Biochemist: What surface of the target does this binder cover?

Structural biologist: A largely hydrophobic, helical patch on WcaF, a bacterial acetyltransferase of colanic acid biosynthesis. All structures and changes in binding here are computed, with nothing measured.

Biochemist: The target sequence is: MIETQQTTSWVDLRQYDQSNFDRGKPGWFILLWWFVQAVTFPLTLHSLSGIRCWILRRFGAKIGQGVLIRPTARITYPWKVTIGNYSWIGDDVVLYSLDQINIGQHCVISQKSYLCTGSHEITDPAFGLKTASISLEDGAWVAADCFVAPGVVIGSNAVIAARSSVFSDMPPGQVCIGTPCRPRYARLMEVKSSVEKSEKSPS

The starting 70-residue minibinder is: MSVFEELLKYIDLMIEAAEAGDEEELDEVLEQLEKELEESVDPDDPFDRAFIRRFKAPLDEMRAAARESR

Predicted starting complex, target first:
């Protein structure tokens, strides 16, 4: 074999290979989804998140109760998305769901963050598509303008600080920061108790 | 928004046609949707006018794609 190809490029895009990639729906359904998202999401007010959730469910997403999704969020394939109860999806968030994106309950994904389930192998001269799922466990918070790479699991109640790039799993209960993102210190919460609320001042 | 509510009424019909791969049914549903949207426009409501202008080009593209892929 030997190489009939003589090129200065290490990649030959004419050989691009998507044969292992399953979009999960026929092309018609995908085109319909792009059309419906384009004409409905930007035209619904912030207070109409219930309608956006209803549309997503009709297109196969599993969306829990009390989920808030801002109008400018973009979801590539809703049938590959699960969002648990009370989670928030902020402005201009991209759920790039070429593979599964599983978001637990009480999660927050703040504005402009990009959850990226698809990439390409660096060593593949055909630039083949490779996908892997992303999971956020309950209570995780991805702050503004973060990137999350394919295959990452963000543990329960972890915080990904604004502008971080996450390329590996993040442990639960940690504040994680940086590019590349690394755990830095424990997330500490104030204790909330209705019993202690009656102790405004011992007299 | 009356025109937006019309679009929502057609969501399930469009999904059903698209899942069946029935391109002719999809085009017929989209044609009926276009007709209903045009009839629902309040020309004095600036939201309705903006919605129809924004909607028309993507609808034409979707219908063209449906007819071409046969």
């Amino acid at each position: 074999m030997i190489e009939t190809q003589q090129t200065t490029s290490w990649v030959d895009l004419r050989q691009y290979d998507q044969s292992n990639f399953d979009r999960g729906k026929p092309g018609w359904f995908i085109l319909l989804w792009w059309f419906v998202q384009a004409v409905t999401f930007p035209l619904t007010l912030h207070s109409l998140s219930g309608i956006r959730c209803w549309i997503l469910r009709r297109f196969g997403a599993k969306i829990g109760q009390g989920v808030l999704i801002r109008p400018t969020a973009r979801i590539t394939y809703p049938w590959k998305v699960t969002i648990g109860n009370y989670s928030w999806i902020g402005d201009d968030v991209v759920l790039y769901s070429l593979d599964q994106i599983n978001i637990g309950q009480h999660c927050v994904i703040s504005q402009k963050s990009y959850l990226c389930t698809g990439s390409h192998e660096i060593t593949d001269p055909a630039f083949g598509l490779k996908t892997a799922s992303i999971s956020l466990e309950d209570g995780a918070w991805v702050a503004a303008d973060c990137f999350v790479a394919p295959g990452v699991v963000i543990g329960s109640n972890a915080v990904i600080a604004a502008r971080s790039s996450v390329f590996s799993d993040m442990p639960p209960g940690q504040v994680c920061i940086g590019t590349p993102c690394r755990p830095r210190y424990a997330r500490l919460m104030e204790v909330k108790s209705s019993v202690e609320k009656s102790e405004k001042s011992p007299s | 928004m009356s025109v937006f509510e019309e679009l929502l009424k057609y969501i399930d019909l469009m999904i059903e046609a698209a899942e069946a791969g029935d391109e002719e049914e999809l085009d017929e549903v989209l044609e009926q949707l276009e007709k209903e949207l045009e009839e629902s426009v309040d020309p004095d409501d600036p939201f309705d006018r903006a919605f129809i202008r924004r909607f028309k080009a993507p609808l034409d593209e979707m219908r063209a794609a449906a007819r071409e892929s046969r």

Assume D12Q is introduced where the binder's Asp12 forms a salt bridge with target Arg58. Is binding predicted to drop?

Structural biologist: Yes, sharply, and no reliable bound arrangement emerges. Glutamine can hydrogen-bond but has no charge, so losing the ion pair is the likely cause. We keep the parent sequence, meaning the best design so far.

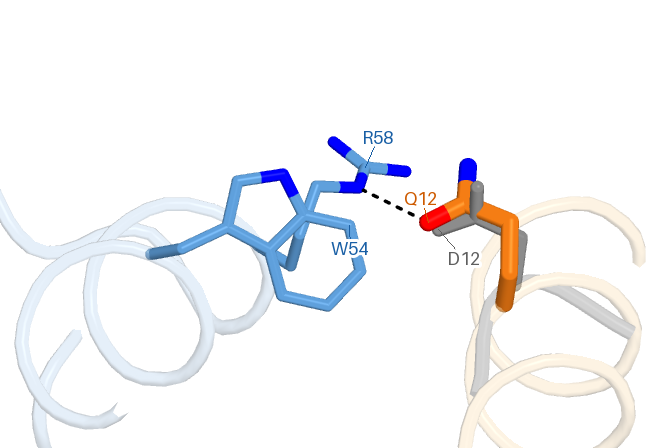
D12Q beside target Trp54 and Arg58, with the old side chain gray, the new one orange and target residues blue. In every panel, a dashed line is a polar contact in that particular model; some don't hold up in repeat predictions, and the text doesn't count them.

Biochemist: D12Y replaces that same aspartate, alongside S69V and R70L at binder positions with no steady target contact. Is this variant a gain or a loss?

Structural biologist: Seemingly a large loss, and the model cannot place the binder confidently. The three effects can't be separated, though tyrosine also removes the charge facing target Arg58.

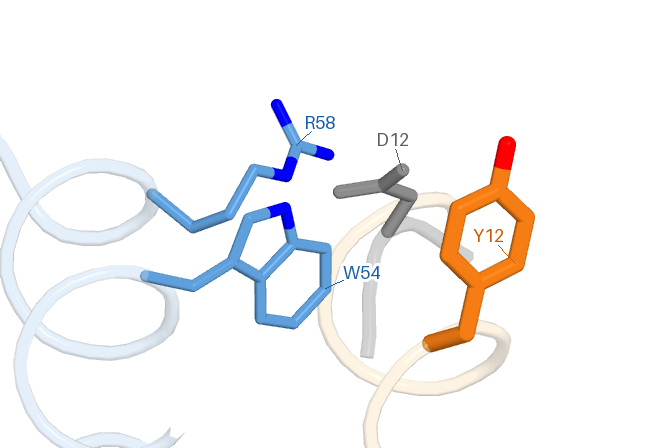
D12Y with target Trp54 and Arg58.

Biochemist: Is it correct that S69E alone, at that uninvolved serine, outperforms the parent sequence?

Structural biologist: No, predicted performance is on par. The glutamate reaches target Trp28, but a contact from the binder's tip apparently adds little. Serine stays.

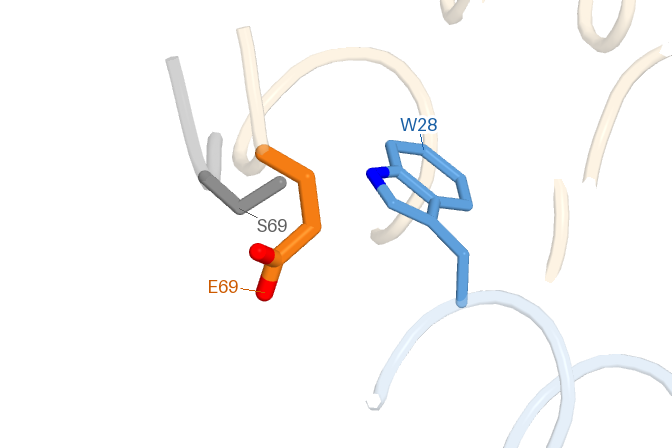
S69E with target Trp28.

Biochemist: Next come F4M, G21T and E25R. In the binder, Phe4 lies against target Thr40, Thr44 and Ile51, Gly21 grazes target Trp28, and Glu25 has no steady partner. Would this variant bind any differently?

Structural biologist: Yes, more strongly in the prediction, and all three changes enter the parent sequence. Of those three target partners, Met4 keeps only Thr40. The binder's Thr21 brushes target Pro26 and Trp28, its Arg25 makes no lasting contact, and its Ala18 gains target Leu32. The helix may settle a little differently, but no single change can be credited.

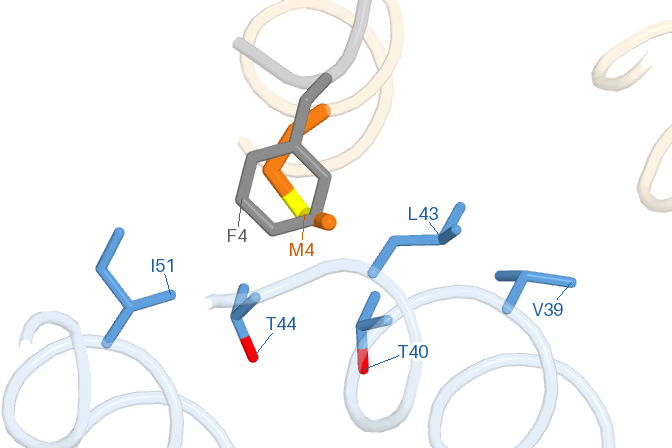
F4M with target Val39, Thr40, Leu43, Thr44 and Ile51.

Biochemist: The binder's Met62 nestles against target Leu31, Leu32 and Phe35. Does M62A make a better binder?

Structural biologist: No, a worse one by prediction. Alanine holds none of those contacts, presumably leaving a hydrophobic hollow unfilled. The binder's Ile11 picks up target Arg58, without making up the loss.

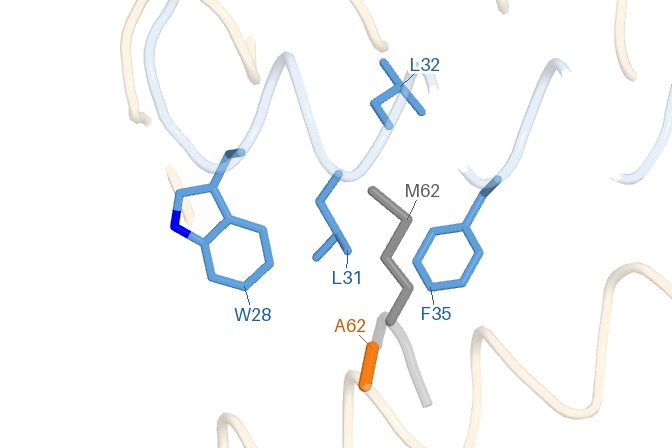
M62A with target Trp28, Leu31, Leu32 and Phe35.

Biochemist: Assume F47Y is introduced, at a phenylalanine in the binder's third helix with no steady target contact. Is binding predicted to drop?

Structural biologist: No, it's predicted to rise, so Tyr47 is carried forward. It makes no steady contact either, which leaves the gain unexplained by the interface.

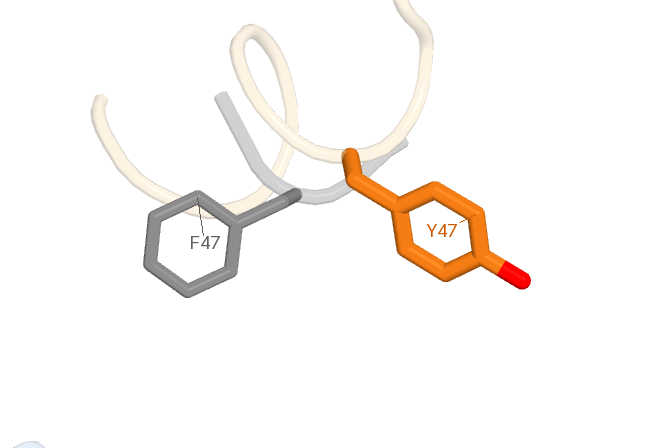
F47Y, with no target residue near enough to draw.

Biochemist: The binder's Met62 now touches target Trp28 as well as Leu31, Leu32 and Phe35. Do you read M62V as a gain or a loss?

Structural biologist: A large predicted loss. Valine keeps target Leu31 and Phe35 but misses Trp28 and Leu32, although the binder's Ala18 gains target Phe29. Like alanine, it probably lacks methionine's reach, and its beta-branching also suits a helix poorly.

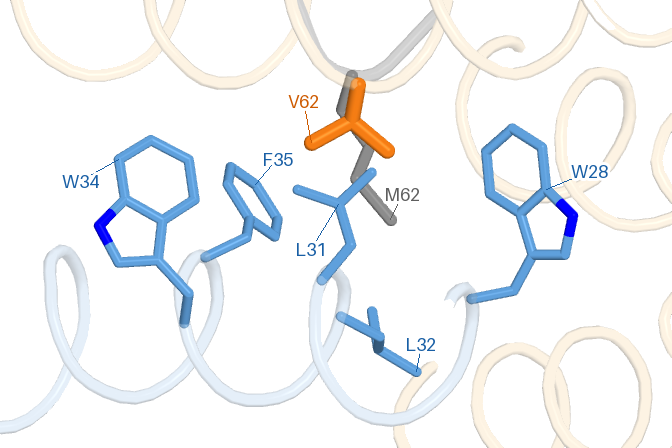
M62V with target Trp28, Leu31, Leu32, Trp34 and Phe35.

Biochemist: The binder's Phe55 rests on target Val39. Is it fair to say F55L outperforms the parent sequence?

Structural biologist: No, they are computed to be about level. Leucine touches target Phe35 and Val39, so a sizeable aliphatic side chain can apparently stand in for the ring. Phenylalanine stays.

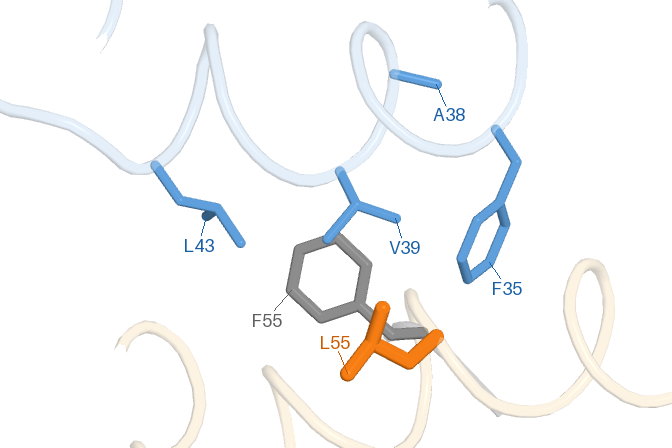
F55L with target Phe35, Ala38, Val39 and Leu43.

Biochemist: The binder's Glu19 forms a salt bridge with target Lys25 and leans on Phe29. Would E19Q change binding?

Structural biologist: Essentially not, in the model, so it isn't adopted. Glutamine gives up the bridge but lies against target Pro26 and Phe29. This ion pair seems more dispensable than the one at binder position 12.

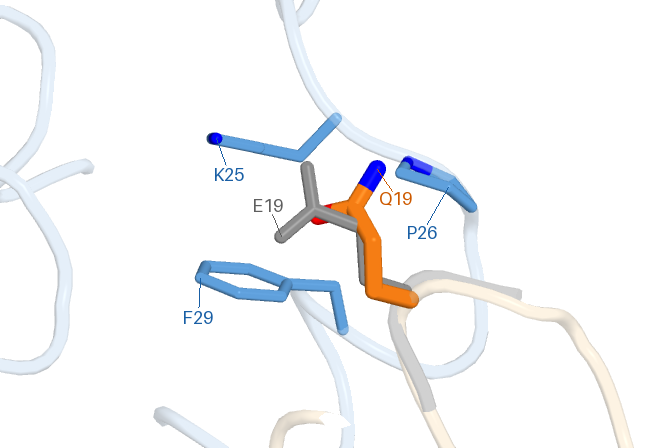
E19Q with target Lys25, Pro26 and Phe29.

Biochemist: The binder's Thr21 and Glu23 both touch target Trp28, the glutamate with a hydrogen bond, and its Leu59 meets target Phe35. Do T21V, E23Y and L59Y together make a better binder?

Structural biologist: No, it's predicted to be no different, and the parent sequence stands. Val21 shifts to target Pro26, Tyr23 keeps both the packing and the hydrogen bond with target Trp28, and Tyr59 still meets target Phe35. Largely preserved contacts may explain the tie, though opposing effects could cancel.

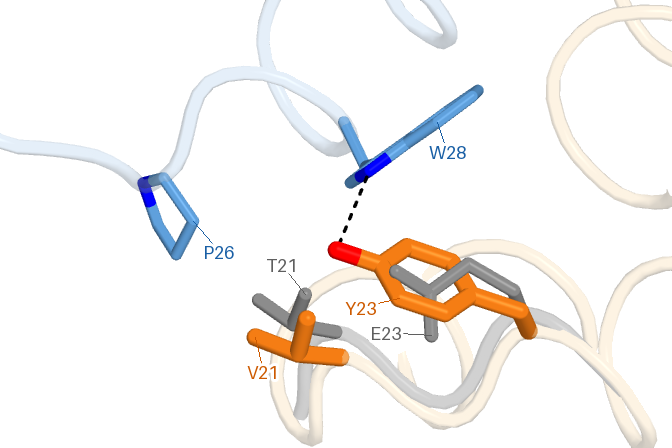
T21V and E23Y with target Pro26 and Trp28.

Biochemist: Assume D12G, R54Q and F55I are combined. The binder's Asp12 pairs with target Arg58, its Arg54 skims target Ala38, Pro42 and Leu43, and its Phe55 sits on target Val39. Is binding predicted to drop?

Structural biologist: Yes, steeply, with no dependable model of the complex. Losing the aspartate again could be enough, but the other two changes may contribute.

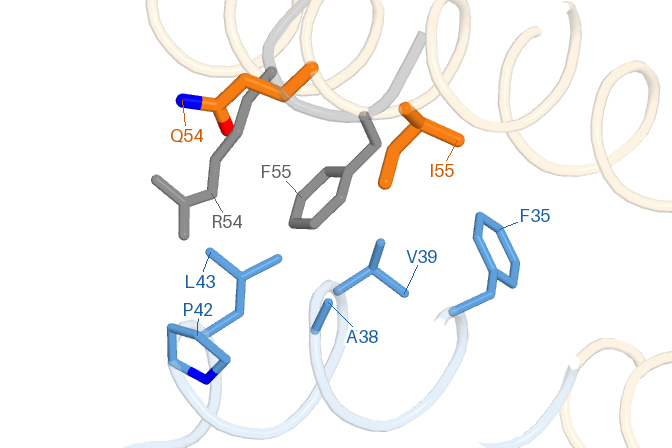
F55I and R54Q laid onto the earlier design's pose, with target Phe35, Ala38, Val39, Pro42 and Leu43.

Biochemist: Pro58, within the binder's third helix, contacts target Phe35. Is P58K a gain or a loss?

Structural biologist: Seemingly a large gain, and it joins the parent sequence. Lysine spans target Trp34, Phe35, Ala38 and Val39. The binder's Glu61 also gains target Trp34, while its Ala65 loses target Trp28. Lysine's long hydrocarbon stem probably covers this surface better, and removing proline restores a backbone hydrogen-bond donor that may steady the helix.

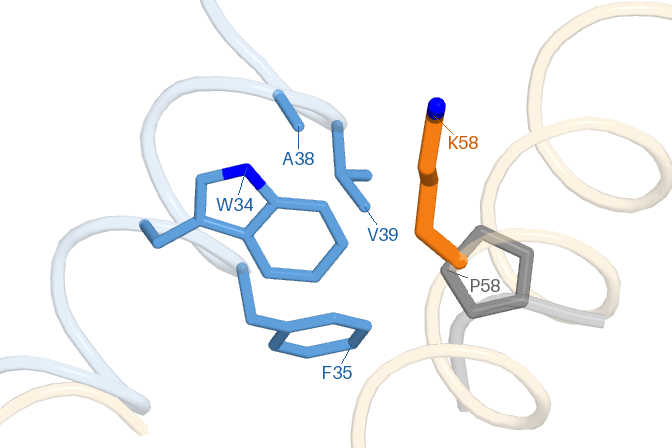
P58K with target Trp34, Phe35, Ala38 and Val39.

Biochemist: The binder's Met14 sits against target Leu32. Is it correct that M14V beats the parent sequence?

Structural biologist: No, it's predicted to underperform badly. Valine keeps target Leu32 and adds Val36, while the binder's Met1 loses target Leu48. Those contacts hardly explain so large a drop; perhaps the short, branched side chain disturbs the binder's own helix or core.

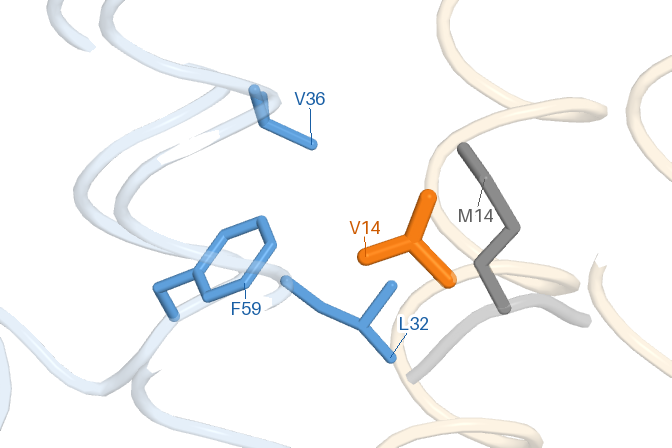
M14V with target Leu32, Val36 and Phe59.

Biochemist: The binder's Glu19 engages target Lys25 and Phe29, its Phe51 touches target Val39 and Leu43, and its Glu61 meets target Trp34. Would E19R, F51M and E61Q together alter binding?

Structural biologist: Yes, it's expected to be much weaker. Arg19 keeps target Phe29 but brings a positive charge close to target Lys25. Met51 retains only target Leu43, Gln61 stays on target Trp34, and the binder's Met62 loses target Trp28. Since neutral glutamine is tolerated at position 19, repulsion is a plausible cause, but so is the thinner packing.

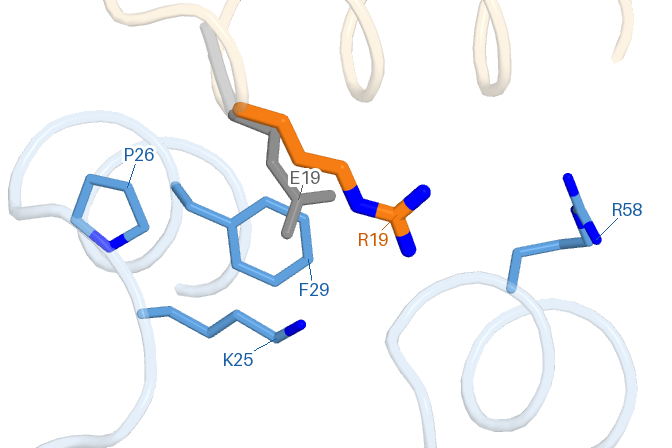
E19R with target Lys25, Pro26, Phe29 and Arg58.

Biochemist: The binder's Phe55 now contacts target Phe35 and Val39. Does F55V make a better binder?

Structural biologist: No, a far worse one by prediction, with no trustworthy placement on the target. Given that leucine is tolerated, valine may be too short or too awkward in a helix. Beta-branched isoleucine also appears in a much weaker variant, though among other changes.

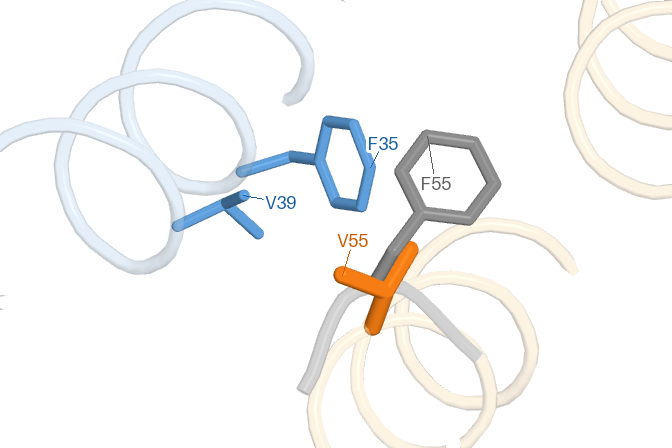
F55V with target Phe35 and Val39.

Biochemist: Which design comes out best overall?

Structural biologist: The one carrying F4M, G21T, E25R, F47Y and P58K. It is predicted to bind far better than the start, with a confidently modelled interface.

Its sequence is: MSVMEELLKYIDLMIEAAEATDEERLDEVLEQLEKELEESVDPDDPYDRAFIRRFKAKLDEMRAAARESR

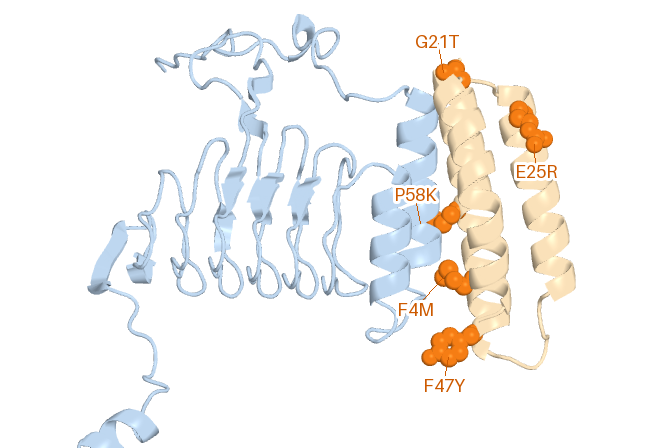
The final complex, with the target pale blue, the binder pale orange and side chains that differ from the start as orange spheres.

Biochemist: So what does this target want from a binder?

Structural biologist: The predictions favor broad hydrophobic coverage with one well-placed negative charge: binder Asp12, opposite target Arg58. Along the binder's third helix, they favor phenylalanine or leucine at 55 against target Phe35 and Val39, lysine over proline at 58 across target Trp34 to Val39, and methionine at 62 among target Trp28, Leu31, Leu32 and Phe35. On its first helix, Met14 is preferred against target Leu32, while Leu8, Ile11 and Ile15 add hydrophobic contacts that no variant probes. Binder position 19 accepts glutamate or glutamine, and Tyr47 helps for reasons the contacts don't reveal.

The predictions argue against removing the charge at binder position 12, putting valine at 14, 55 or 62, shrinking 62 to alanine and, more tentatively, placing a positive charge beside target Lys25.